Shaping a nanobody against a fungal jacalin-like lectin domain

A phenylalanine in a loop of the target, met by several binder side chains at once, marked this site on the jacalin-like lectin domain protein of Mycena albidolilacea. Around it lay hydrophobic strand residues, glutamines and acidic groups. All structures and changes in binding described here came from calculation, and none was measured.

Target sequence: MTLHGGNGGEPFDDGTGGSVRPRLSAIIVRYGWRLDFIQCQYDDGTFTQGHGGEGGQEQVFQLLPDEHIVSISGRSADEVDGIQFTTNTGRQSPYFGGSGGNAFVDPAPQGMRLYSFRGRSAARVDALAPNWV

Starting nanobody: QVQLVESGGGLVRPGGSLRLSCAASGSTSRILSYGWYRQAPGKQRELVARILLFGVTKYADSVKGRFTISRDNAKNAVYLQMNSLKPEDTAVYYCNANKYGIPPEEYWGQGTQVTVSS

Residues are numbered sequentially along each chain, without an antibody scheme. At the start, the binder's CDR3 covered target F37 and F47, CDR2 stretched from target D43 to Q62 and P65, and CDR1 reached target I28, Q41 and E54. Each step made one substitution in the working design, the best sequence so far, and was judged against it.

The first step, F54L in CDR2, left computed binding about level. The phenylalanine had rested against target V60 and Q62. Leucine gave up V60 but kept both the packing and the backbone hydrogen bond with Q62, which suggested that the ring's extra reach added little. The working design retained F54.

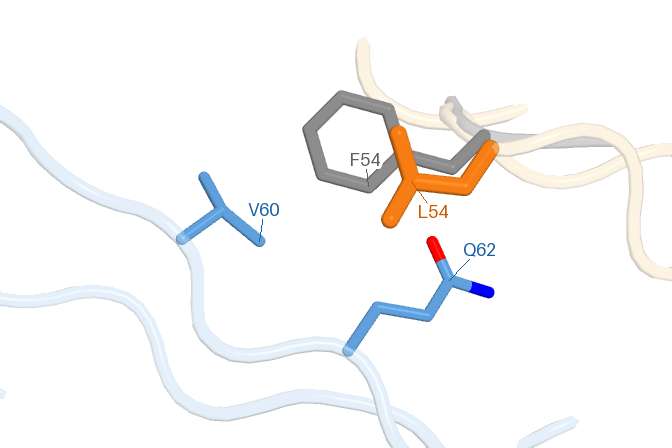
F54L beside target V60 and Q62, with the old side chain in gray, the new one in orange and target residues in blue. Only one of the repeated predictions is pictured each time, with dashes for its possible hydrogen bonds; the description keeps to bonds found in a majority of the models.

R50H, also in CDR2, was predicted to boost binding. Arginine had lain against target D44 and G45 without forming a salt bridge to this acidic loop. The shorter histidine stayed against G45 and formed a hydrogen bond to the backbone of target D43. A well-placed polar contact was apparently worth more than an unpaired positive charge, and H50 was carried forward.

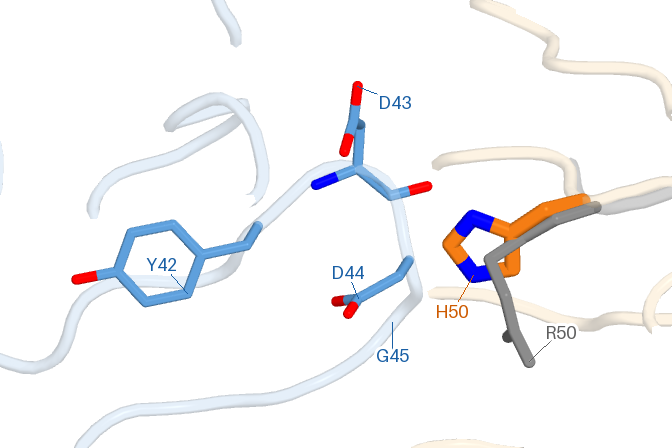
R50H with target Y42, D43, D44 and G45.

With P104S in CDR3, computed binding went down sharply. Proline had touched target F47 and Q49, whereas serine reached only F47. Binder H50 gained contact with target D44, but binder R30 lost its salt bridge to target E54, and binder F54 and V56 parted from target V60 and Q62, respectively. Such scattered losses suggested that the rigid proline helped seat the whole binder. P104 stayed.

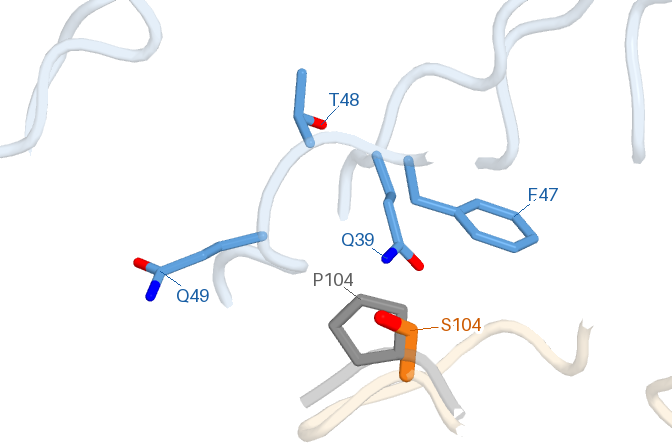
P104S near target Q39, F47, T48 and Q49.

G101Y, in the same loop, was strongly disfavored by the calculation. Glycine had made a backbone hydrogen bond to target Q39. The tyrosine variant could not be placed reliably, so its contacts were unknown. A bulky ring may have been hard to accommodate where the backbone came so close to the target, and the substitution was dropped.

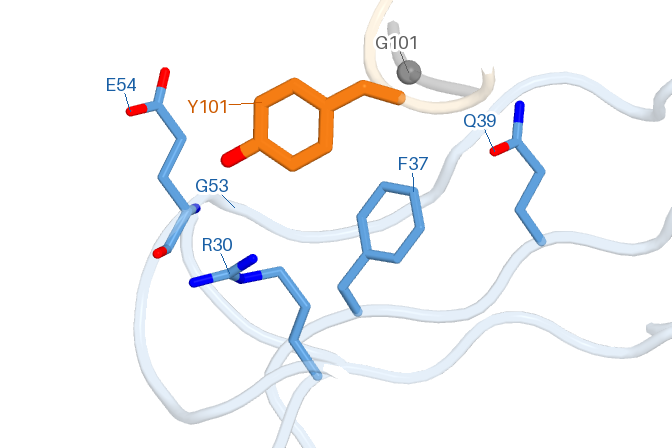
G101Y with target R30, F37, Q39 and E54.

Computed binding went up with L52F in CDR2. Leucine had contacted target S25 and Q62, and phenylalanine kept both while extending to Q41 and D43. The hydrogen bond from binder H50 to target D43 disappeared, as did the backbone hydrogen bonds from binder L53 and F54 to target Q62. The broader packing of a flat ring, even against polar residues, seemed to outweigh those losses. F52 joined H50 in the working design.

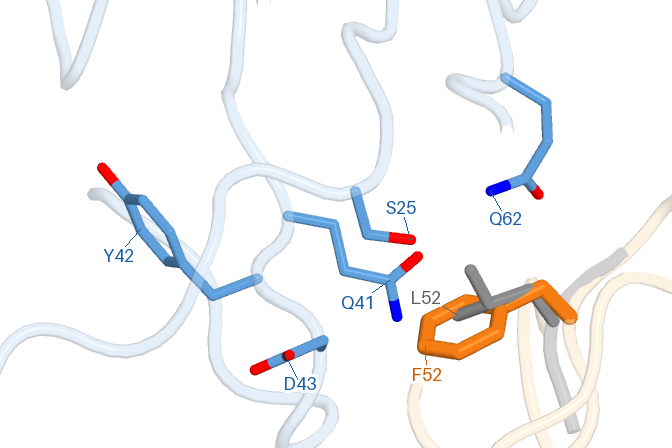
L52F among target S25, Q41, D43 and Q62.

G101S in CDR3 was predicted to diminish binding greatly. Serine preserved the backbone hydrogen bond to target Q39 but added no contact of its own. The neighboring binder Y100 lost its hydrogen bond to target R30 and its packing against F37, although binder R30 gained a salt bridge to target E58. Even a small side chain appeared to unsettle Y100 without enough in return, so glycine remained.

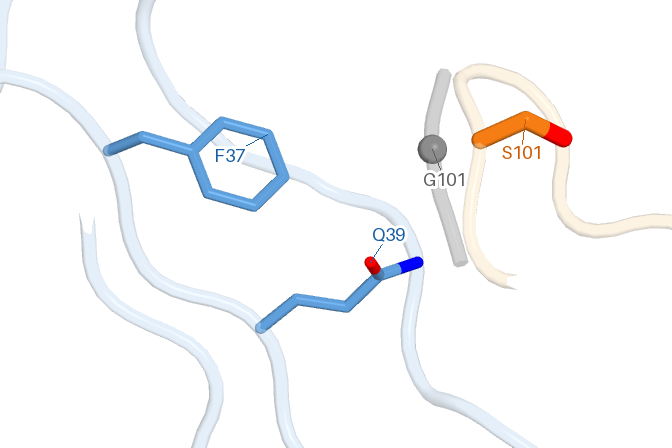
G101S beside target F37 and Q39.

The calculation disfavored L32Q in CDR1. Leucine had nestled against target I28, Q41 and F47. Glutamine held on to Q41 and found a hydrogen bond to target Q62, but left both hydrophobic partners. The new bond probably could not repay the loss of nonpolar cover on I28 and F47, and L32 was kept.

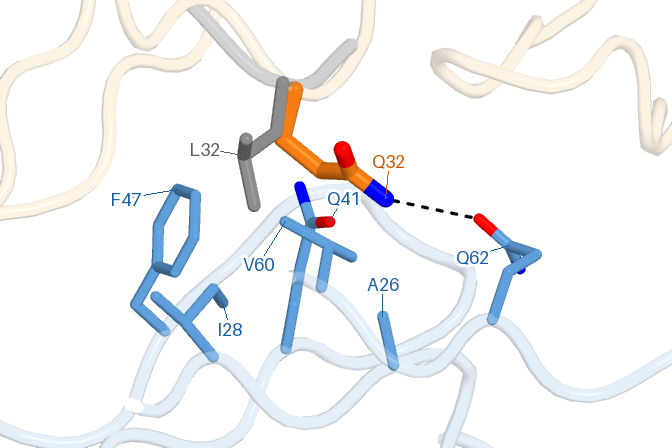
L32Q with target I28, Q41, F47, V60 and Q62.

G101L sent computed binding far down. Leucine retained the backbone bond to target Q39 and leaned on F37, yet binder Y100 again lost its hydrogen bond to target R30. Binder R30 switched its salt bridge from target E54 to E58, and binder F54 left target V60. The added hydrophobic contact seemed poor compensation for this rearrangement, and the working design was unchanged.

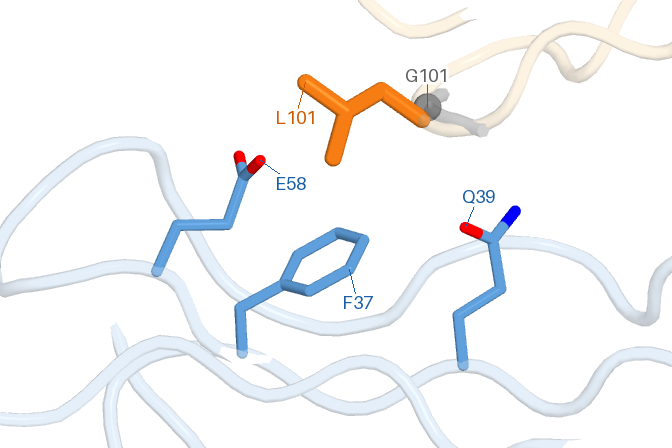
G101L near target F37, Q39 and E58.

V56I in CDR2 was favored by the calculation. Valine had touched target Q62 and P65. Isoleucine, one carbon larger, touched Q62 and L64, while binder F54 lost contact with target V60. The likely benefit was a snugger hydrophobic fit against L64 from a side chain that still branched next to the backbone. The working design now carried R50H/L52F/V56I.

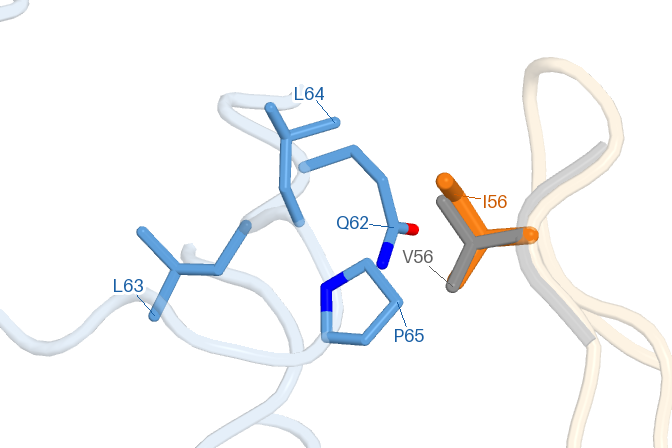
V56I along target Q62, L63, L64 and P65.

Trimming that residue with I56A was predicted to diminish binding severely. Alanine only grazed target Q62 and no longer reached L64, and binder L32 lost its contact with target Q41. A lone methyl group was presumably too small to fill the space, so I56 stayed.

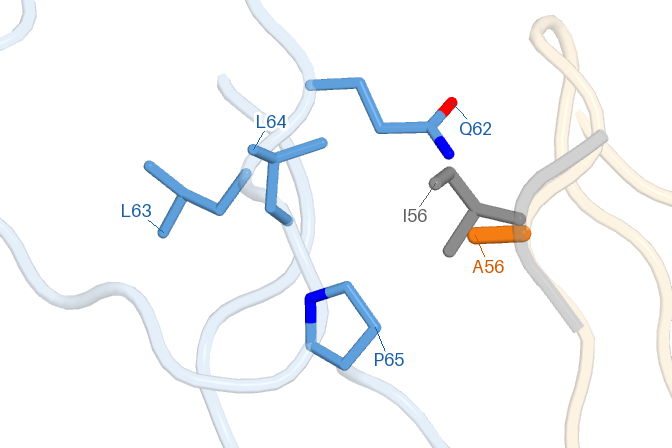
I56A with target Q62, L63, L64 and P65.

With I56M, computed binding also went down steeply. Methionine kept isoleucine's contacts with target Q62 and L64 and added P65, and binder F54 regained target V60. The contacts therefore did not explain the result. One possibility was that the position needed a compact, branched shape, since a flexible chain costs more to hold still. Isoleucine was again retained.

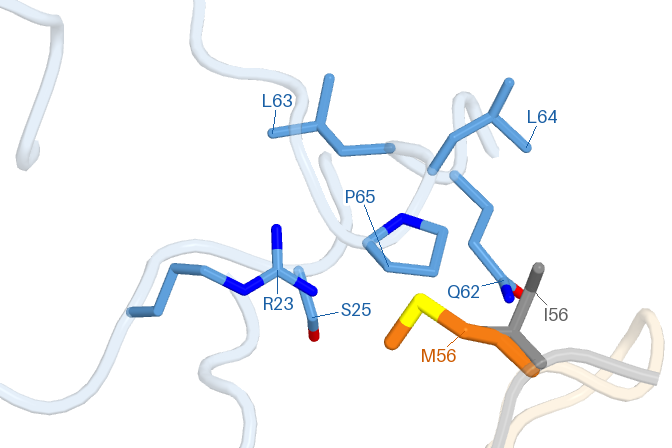
I56M near target R23, S25, Q62, L64 and P65.

G101N in CDR3 made no appreciable difference to predicted binding. Asparagine kept the backbone bond to target Q39 and added hydrogen bonds to target R30 and E54, while binder R30 gained a salt bridge to target E58. Against this, binder Y100 lost its hold on target R30 and F37, and binder I102 left target H51. Unlike serine or leucine, asparagine seemed to pay for the disturbance with polar bonds of its own. With no net gain, G101 remained.

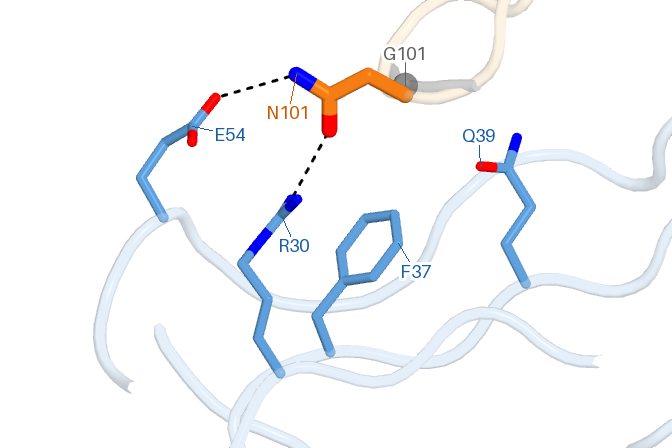
G101N among target R30, F37, Q39 and E54.

The calculation heavily disfavored F52Y in CDR2. Tyrosine still lay against target Q41 and D43, exchanged S25 for Q62, and formed hydrogen bonds to the backbone of target Y42 and D43. Meanwhile, binder I56 came away from target L64. Accommodating the hydroxyl may have shifted CDR2 out of its better packing, and a buried hydroxyl must also give up its bonds to water. The working design kept F52.

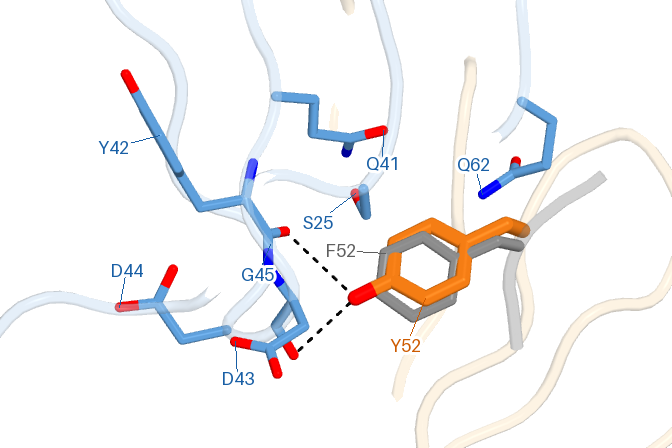
F52Y with target S25, Q41, Y42, D43 and Q62.

Y100R in CDR3 was predicted to diminish binding. Tyrosine had packed against target I28, F37, F47 and E58 and made hydrogen bonds to target R30 and E58. Arginine kept the hydrophobic partners and formed salt bridges to target E54 and E58, but brought its positive charge close to target R30. Binder I102 also lost target H51. Repulsion and the loss of the aromatic ring plausibly outweighed the salt bridges, and Y100 stayed.

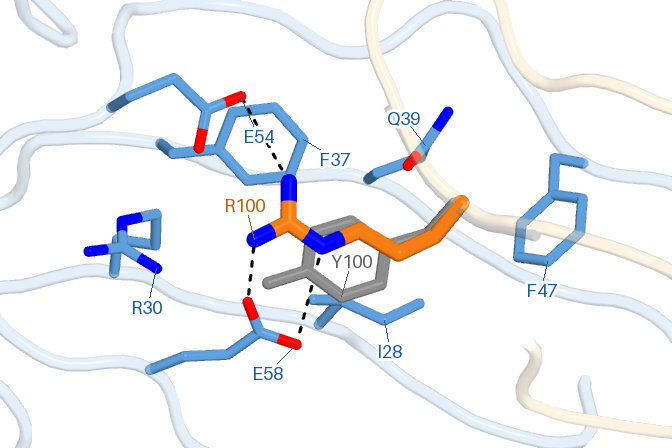
Y100R among target I28, R30, F37, F47, E54 and E58.

Computed binding went down markedly with R30Y in the binder's CDR1. The arginine had formed a salt bridge to target E54, despite lying near the like-charged target R30. No dependable placement emerged for the variant, so its contacts offered no explanation, though losing the salt bridge may have cost more than relieving the repulsion gained. The substitution was not adopted.

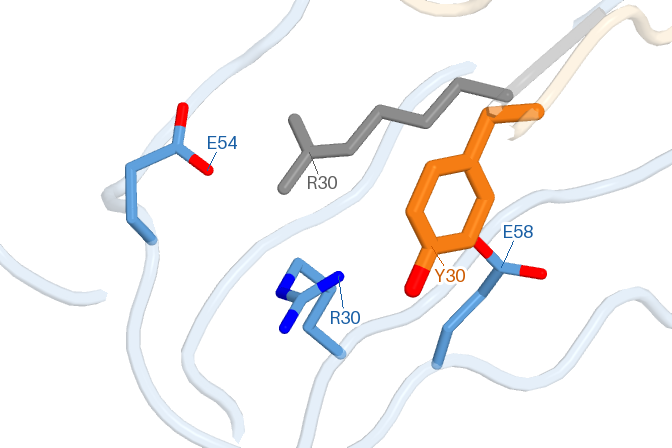
Binder R30Y, laid onto the earlier design's pose, with target R30, E54 and E58.

The best design overall was R50H/L52F/V56I. All its substitutions lay in CDR2, its interface was modelled with confidence, and its computed binding stood far above that of the starting nanobody.

Final sequence: QVQLVESGGGLVRPGGSLRLSCAASGSTSRILSYGWYRQAPGKQRELVAHIFLFGITKYADSVKGRFTISRDNAKNAVYLQMNSLKPEDTAVYYCNANKYGIPPEEYWGQGTQVTVSS

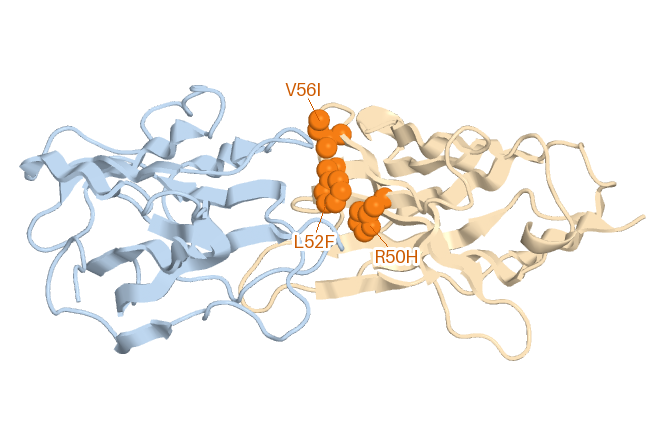
The whole final complex, with the target in pale blue, the binder in pale orange and the side chains that differ from the start as orange spheres.

Taken together, the predictions favored a binder that covered target I28, F37 and F47 with hydrophobic and aromatic groups, supplied by leucine at 32, tyrosine at 100 and proline at 104. Glycine at 101 suited the close approach to target Q39, and of its replacements only asparagine matched it. Arginine at binder position 30, paired with target E54, was preferred to tyrosine. In CDR2, the calculation favored phenylalanine at 52 against target S25, Q41 and D43, and isoleucine at 56 against target Q62 and L64. Histidine was preferred to arginine at 50, although it showed no direct contact in the final model.

The changes to avoid, by the same predictions, were polar replacements at binder positions 32 and 104, a hydroxyl on the ring at 52, a very small or long flexible side chain at 56, a positive charge at 100, and serine, leucine or tyrosine at 101. An extra hydrogen bond or salt bridge was seldom favored when it disturbed the packing already in place.